A phenylalanine on one helix of the target, a ferritin-like domain-containing protein, was the landmark of this site. It lay among leucines and a second phenylalanine in a hydrophobic patch with charged edges, and the binder was a nanobody directed at that patch.

Target sequence: MSNKNEIIKSLQFLVTNLSQAADLHAMQSRIFASQGFSKLAEKYKEHAAEEREFVVKFMDRILDLGGELKLESKEGDKVYKDAVEFIKADFEVSKNGLCEVATFVENAKADYIRMIC

Starting nanobody: QVQLQESGGGSVQAGGSLKLSCAASGRTFSKYFMGWFRQAPGQDREFVATIFGFRNLVYADSVKGRFTISRDNAKNTGYLQMNSLKPEDTAVYYCAAARDYLDILTGDAEYWGQGTQVTVSS

The predicted pose of the binder on its target:
């Protein structure tokens, strides 16, 4: 069995990283909305919400194990203005996810979609 | 149900490297969280590494900085790159999969591979 303190440490790492990921995705969502990419904006709004749900679950598990929650600093990730550049940079977007989002964003620019799909 | 098969184990001298693979079959691997565990003779099975999403890599303190977990969902395969190996890394290494990430962290995973032996000599 894993050490309780190691589990708490791992969960706190995830709480810290996913909290920033949620904020990043919320920011990217608003940038995409301002550029007229409403479906892309909605997708990343949903990503942010899902990440916040995991943060709550992990915080609750830390407390159930008798641990303390910590508010930790983390170096901020880059915020992108260009939708395709962000999708390429976002680790959570797989090749299949990239094709779906790229098709959605780049309907008129089919050459890139053919290259990556 | 998911079937897991580890490979890539073997013998290596201290300071050496090995890369383990975990091939999944049966169901879509991408729907499962996965992790690596190890068990030395006479010891309890211990957590080694897991991955949450594509970016959050979680390691036991004893292997942090030396081991790297990754996965390729298109190939239904997980990986563990092991560098700077020490004799205390000698163990049978197991791949584990679960629908709930917390079951990976606690070692209560639904599916386990048969294991692959890693032996590190002085």

Nothing was measured: the structures were computed, and each outcome reflects how a prediction model rated that mutant's interface.

The landmark, target F58, was initially contacted by binder F52 from CDR2 and by binder Y101 and L102 from CDR3. Around the edges, binder R55 formed salt bridges with target D77 and D90, binder D100 with target K57, and binder D61 with target K9. Each mutant was made from the running best and compared with it.

## Mutant 1: F52I

Replacing binder F52 in CDR2 with isoleucine decreased predicted affinity. The phenyl ring had rested against target L14, L18, F54 and F58, whereas the mutant could not be placed reliably. Isoleucine is also hydrophobic, so its smaller, branched shape was the likely problem.

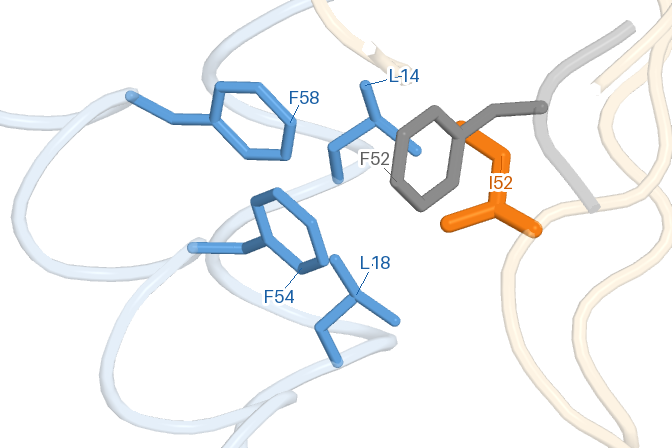
F52I beside target L14, L18, F54 and F58, with the old side chain in gray, the new one in orange and target residues in blue. In every panel, a dashed line is a polar contact in that particular model; only those that persist from model to model count as bonds in the text.

## Mutant 2: L102F

L102F in CDR3 left the modelled interface about as good as before and was not kept. Leucine had touched target K57, F58 and R61, while phenylalanine lay against R61 and L65. The larger side chain seemed to trade one patch of surface for another of similar value.

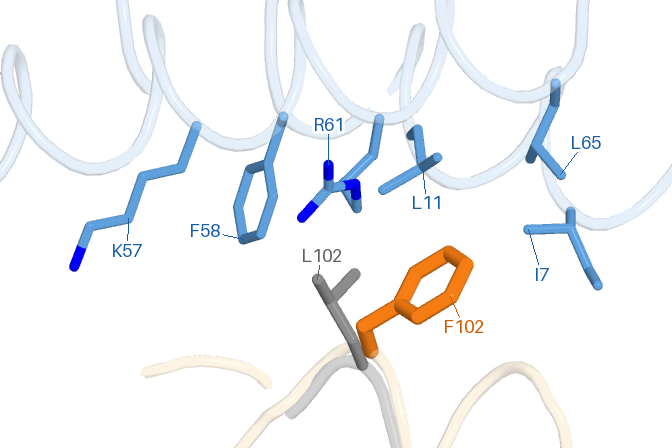
Binder L102F with target K57, F58, R61 and L65 among its neighbours.

## Mutant 3: F54W

Enlarging the binder's own F54, in CDR2, to tryptophan made no real difference by the score. Its contact moved from target E92 to D90, and binder R55 lost its salt bridge to that aspartate, while binder F33 reached target F54. These changes may have cancelled out, and the starting design remained the running best.

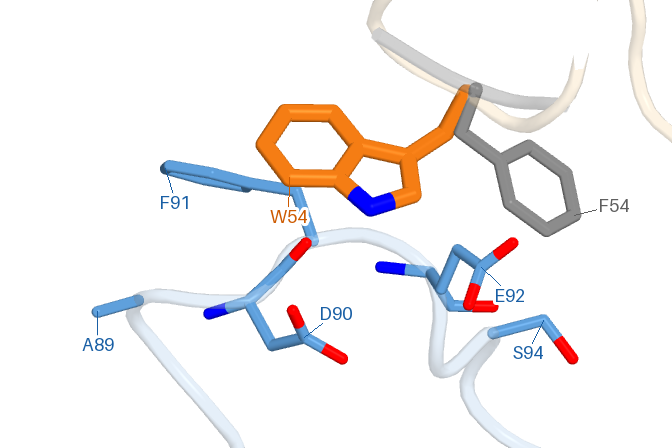
Binder F54W near target A89, D90, F91, E92 and S94.

## Mutant 4: F52M

With F52M, the nanobody was less likely to bind, by the model. No dependable binding arrangement emerged once the ring was gone from the target's hydrophobic patch. Methionine is nonpolar and adaptable, but flexibility apparently could not replace a broad, rigid face.

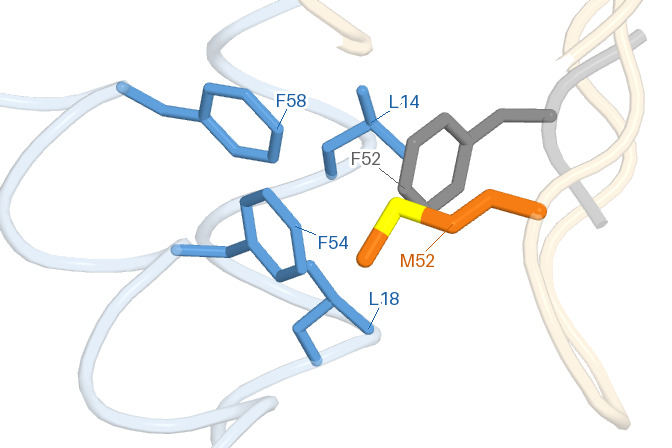
Binder F52M among target L14, L18, F54 and F58.

## Mutant 5: G53N

G53N in CDR2 improved the modelled interface and became the running best. Glycine had made no consistent contact, and asparagine only grazed target L18. Elsewhere, binder F33 met target F54, binder V58 left target S10, and binder K64 was no longer near the like-charged target K9.

So light a touch hardly explained the gain. Glycine allows unusual backbone freedom, and replacing it may have steadied the loop beside binder F52.

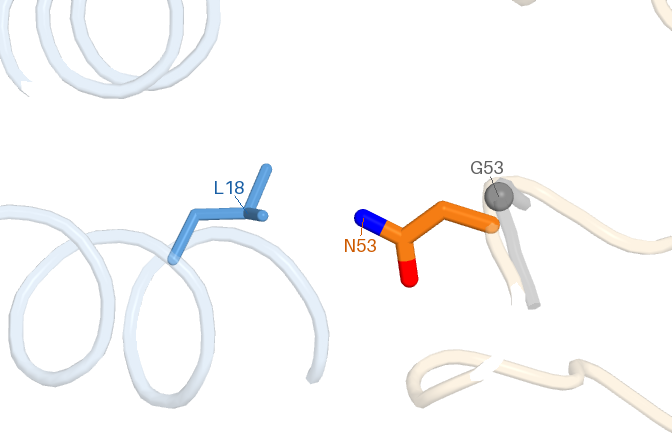
Binder G53N next to target L18.

## Mutant 6: L105K

Predicted affinity fell sharply with L105K in CDR3. In the running best, the leucine had nestled against target S10 and L11, but with lysine the model found no convincing placement. A charged amine is costly to strip of water, which probably made it a poor neighbour for the target's leucine.

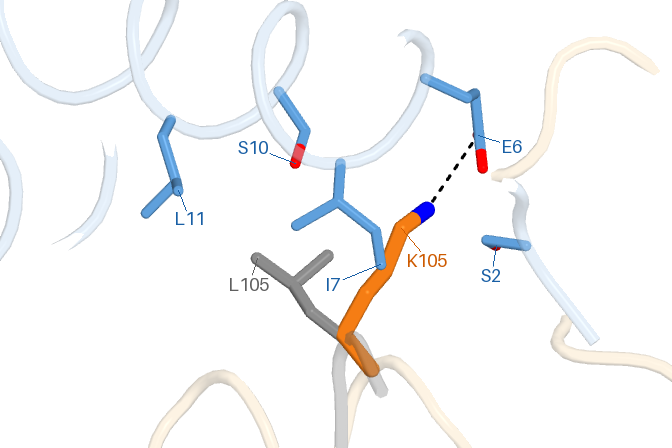
Binder L105K with target S2, E6, I7, S10 and L11.

## Mutant 7: Y101F

Y101F in CDR3 increased predicted affinity and was carried forward with G53N. Both rings contacted target L14 and F58. Since the mutation removed only a hydroxyl, a fully nonpolar ring plausibly suited these nonpolar partners better. The gain came even though binder V58 lost target F13 and binder K64 was again close to target K9.

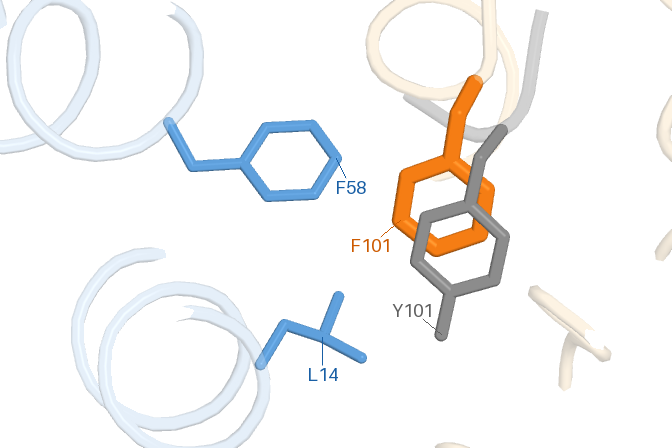
Binder Y101F alongside target L14 and F58.

## Mutant 8: F33Y

The CDR1 mutation F33Y was level with the running best by the score and was dropped. Phenylalanine had leaned on target F54, which tyrosine only brushed, while binder L105 picked up target S10. That the ring's contact could loosen without penalty suggested it was peripheral.

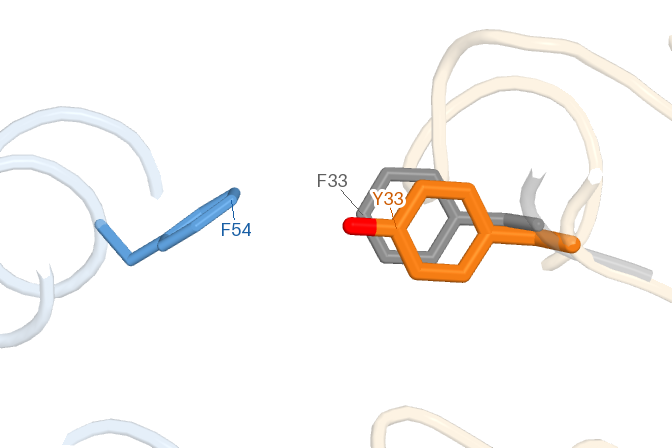
Binder F33Y and target F54.

## Mutant 9: I104A

Trimming binder I104 in CDR3 to alanine left predicted affinity essentially unchanged, so isoleucine stayed. Neither side chain had a lasting contact with the target, which probably explained the tolerance. Binder V58 and L105 both gained contact with target S10, to no evident benefit.

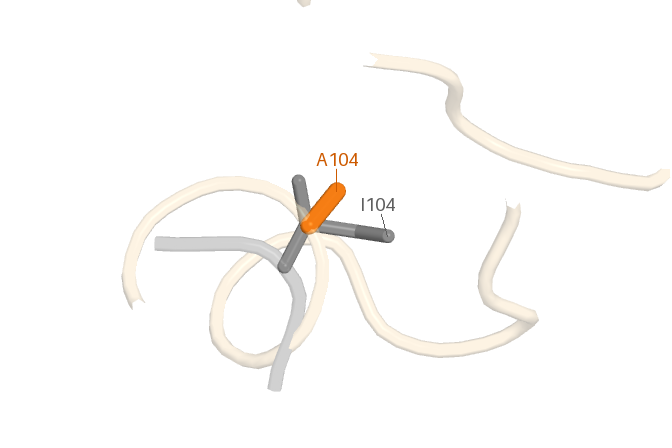
Binder I104A, with no target residue near enough to be drawn.

## Mutant 10: F52I

Made on the design carrying G53N+Y101F, F52I caused the modelled interface to deteriorate severely. The ring's contacts with target L14, L18, F54 and F58 again gave way to an uncertain placement. The two accepted mutations evidently had not made that ring dispensable.

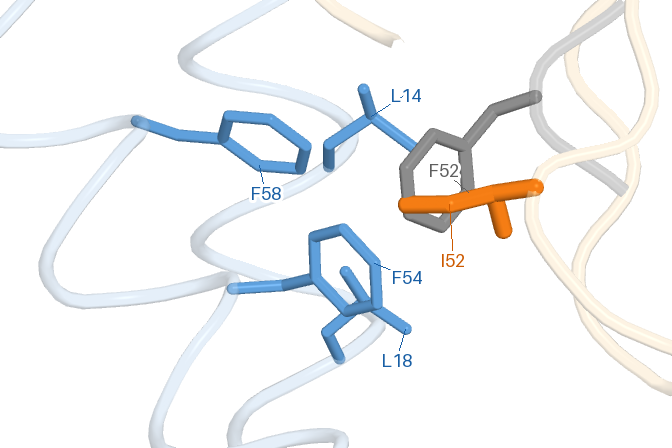
Binder F52I surrounded by target L14, L18, F54 and F58.

## Mutant 11: N53F

N53F in CDR2 was far inferior by the score. Where asparagine had skimmed target L18, phenylalanine pressed against target F54. Binder V58 also regained target F13, and the backbone of binder L105 formed a hydrogen bond to target S2.

These added contacts did not explain the loss. One possibility was that a bulky ring between binder F52 and binder F54 strained a loop that could accommodate glycine or asparagine.

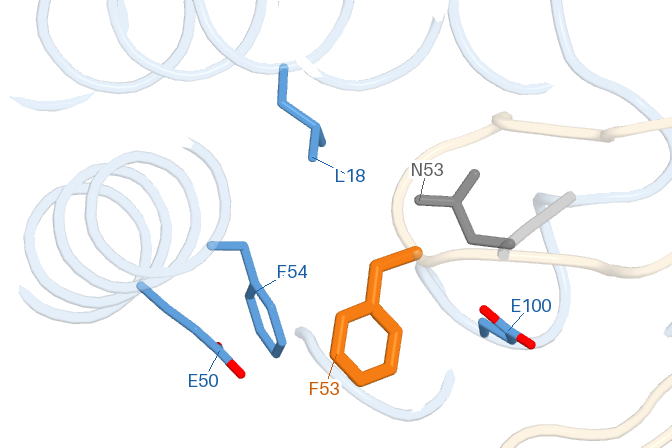
Binder N53F with target L18, E50, F54 and E100.

## Mutant 12: R55M

R55M in CDR2 lowered predicted affinity. In the running best, arginine lay against target V93, without the salt bridges seen at the start. Methionine found no stable partner, although binder F54 gained target D90. Losing a positive charge near the target's aspartates may have mattered, but this comparison showed no salt bridge being broken.

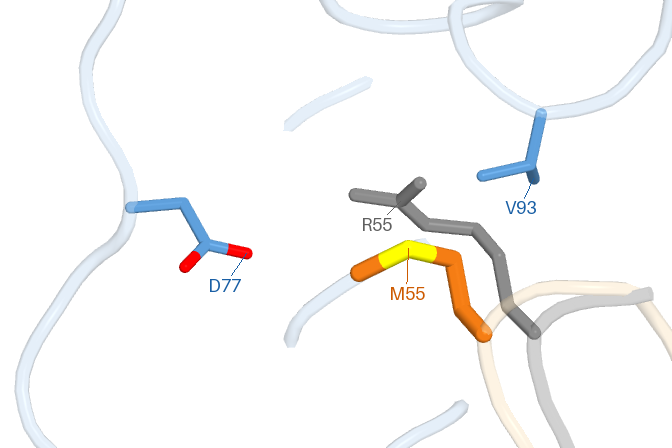
Binder R55M near target D77 and V93.

## Mutant 13: F52P

F52P made the nanobody much less likely to bind, by the model. The ring spanning the target's hydrophobic patch was gone, and no trustworthy complex was predicted. Proline offers far less surface and restricts the backbone, so it may have distorted CDR2 as well.

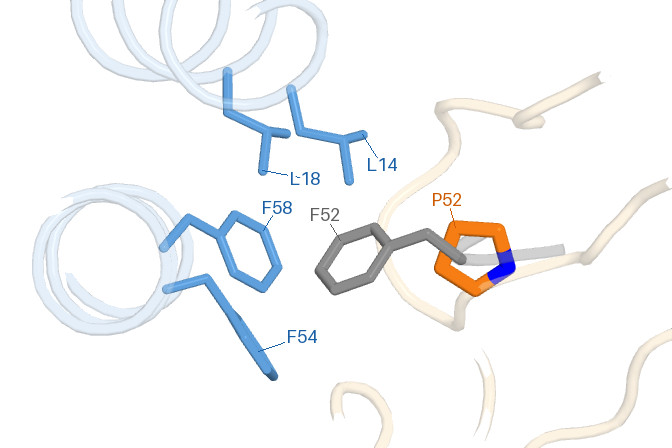
Binder F52P beside target L14, L18, F54 and F58.

## Mutant 14: L105A

The modelled interface deteriorated greatly with L105A. This CDR3 leucine had been in contact with target L11, and the alanine mutant could not be positioned with any certainty. Alanine adds no charge, so together with the lysine result this pointed to a need for nonpolar bulk.

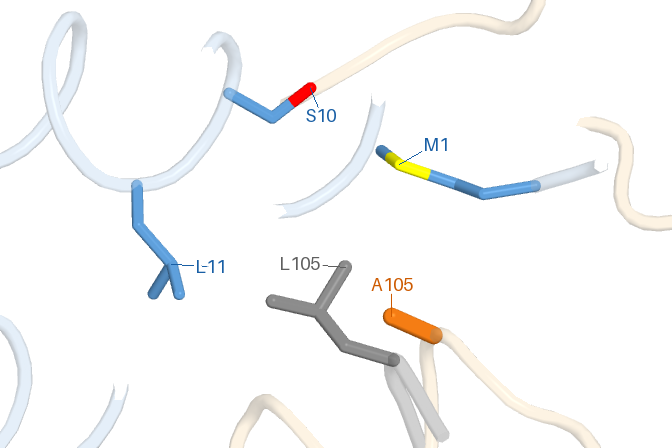
Binder L105A with target M1, S10 and L11.

## Mutant 15: F52H

Histidine in place of binder F52 brought a large decrease in predicted affinity. The new ring still reached target L14, L18, F54 and F58, but binder N56 lost its hydrogen bond to target N17. Histidine is aromatic yet smaller and more polar, and burying its nitrogens among hydrocarbons was probably costly even with the same neighbours.

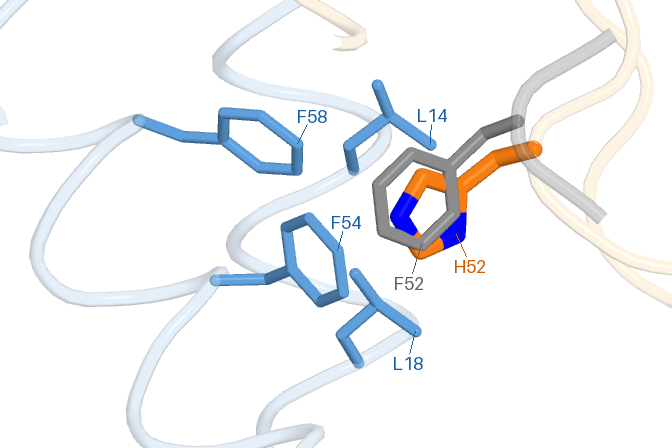
Binder F52H amid target L14, L18, F54 and F58.

## Mutant 16: L102Y

L102Y was about as likely to bind as the running best, by the model, and was not adopted. Tyrosine gave up target K57 and F58, kept R61, and reached L11 and L65. As with phenylalanine, this CDR3 position appeared to have room for a ring without profiting from one.

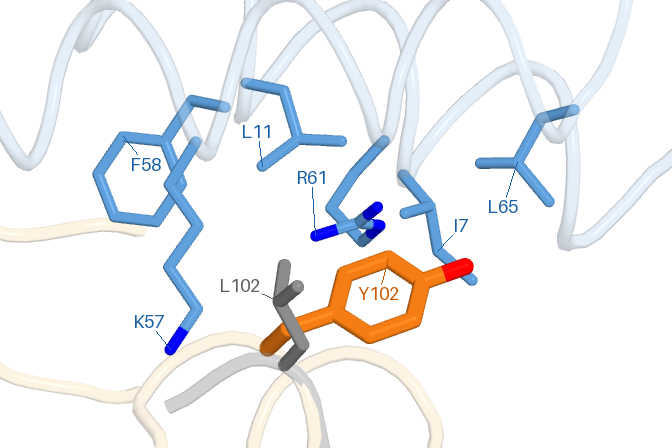
Binder L102Y with target I7, L11, K57, F58, R61 and L65.

## Mutant 17: F52D

By the score, F52D was markedly inferior. The model could no longer settle on how the nanobody sat against the target. Aspartate would have put a short, charged group where the ring had met leucines and phenylalanines, none of which could compensate for its loss of water.

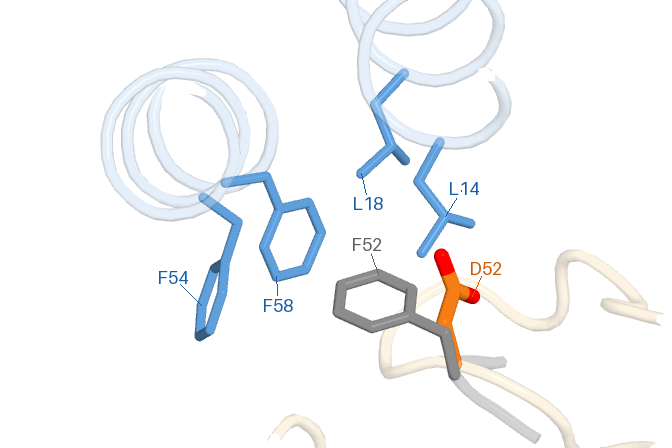
Binder F52D next to target L14, L18, F54 and F58.

## Mutant 18: T106E

Predicted affinity increased with T106E in CDR3, which joined G53N+Y101F in the running best. Threonine had only just reached target I7 and R61, whereas glutamate lay against I7 and formed a salt bridge with R61. Binder L105 also gained target I7 and S10, and binder V58 regained target F13.

The longer side chain seemed well suited to this boundary, offering its methylene groups to the isoleucine and its negative tip to the arginine.

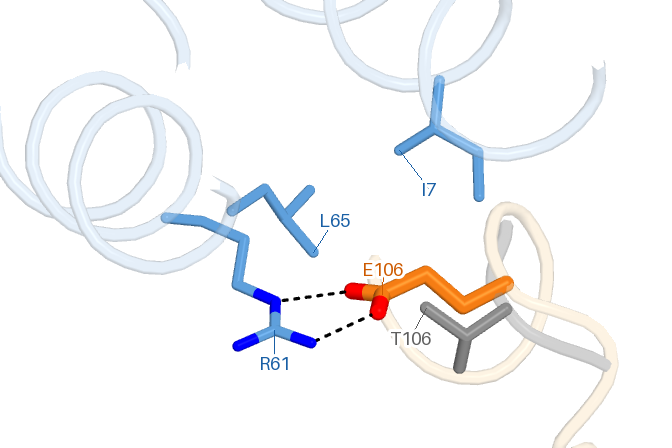
Binder T106E with target I7, R61 and L65.

## Mutant 19: F52I

On the G53N+Y101F+T106E background, F52I made the modelled interface deteriorate. This time the nanobody could be placed, and isoleucine held target F54 and F58 but missed L14 and L18. Binder N56 gained target L18 but lost its hydrogen bond to target N17, and binder F54 and V58 lost target E92 and F13, respectively. Isoleucine appeared too short to span the patch.

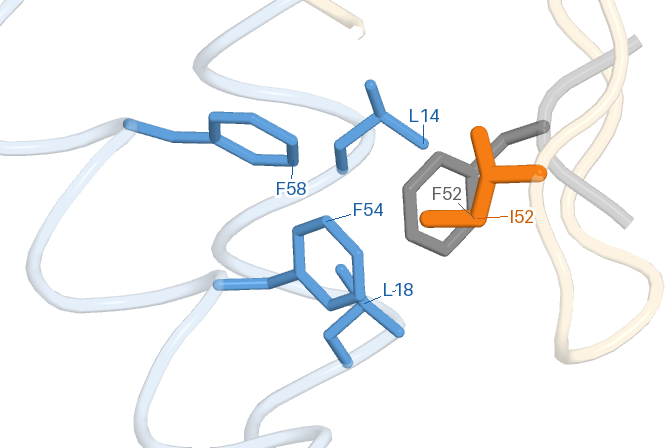
Binder F52I shown with target L14, L18, F54 and F58.

## The resulting design

The overall best was G53N+Y101F+T106E. It was far superior to the starting nanobody by the score, and its interface was predicted with confidence.

Final sequence: QVQLQESGGGSVQAGGSLKLSCAASGRTFSKYFMGWFRQAPGQDREFVATIFNFRNLVYADSVKGRFTISRDNAKNTGYLQMNSLKPEDTAVYYCAAARDFLDILEGDAEYWGQGTQVTVSS

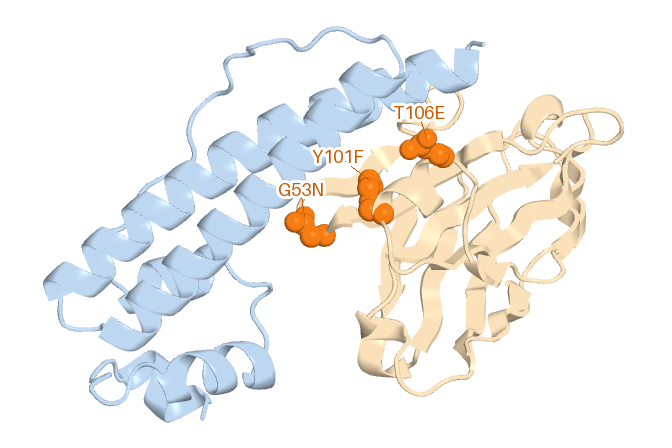
The whole final complex, with the target in pale blue, the binder in pale orange and the side chains changed by G53N+Y101F+T106E as orange spheres.

## What this target wanted from a binder

The predictions favored nonpolar coverage of the target's helices. Binder F52 spanned target L14, L18, F54 and F58, and outperformed isoleucine, methionine, proline, histidine and aspartate. Binder position 101 did better with phenylalanine than tyrosine against target L14 and F58, and binder L105 supplied hydrophobic bulk against target I7, S10 and L11. At binder position 53, asparagine was preferred to both glycine and phenylalanine, perhaps through an effect on loop shape.

At the edges, the predictions favored complementary charges: binder E106 paired with target R61, and binder R55 with target D77 and D90 in the final model. That model also kept salt bridges from binder D100 to target K57 and from binder D61 to target K9, plus the hydrogen bond from binder N56 to target N17, although none of those binder positions was mutated.

The binder changes to avoid, by the model, were replacing F52, shrinking or charging L105, putting a large ring at 53, and exchanging R55 for a neutral side chain such as methionine. Binder positions 33, 54, 102 and 104 tolerated the substitutions tried, but none of those increased predicted affinity.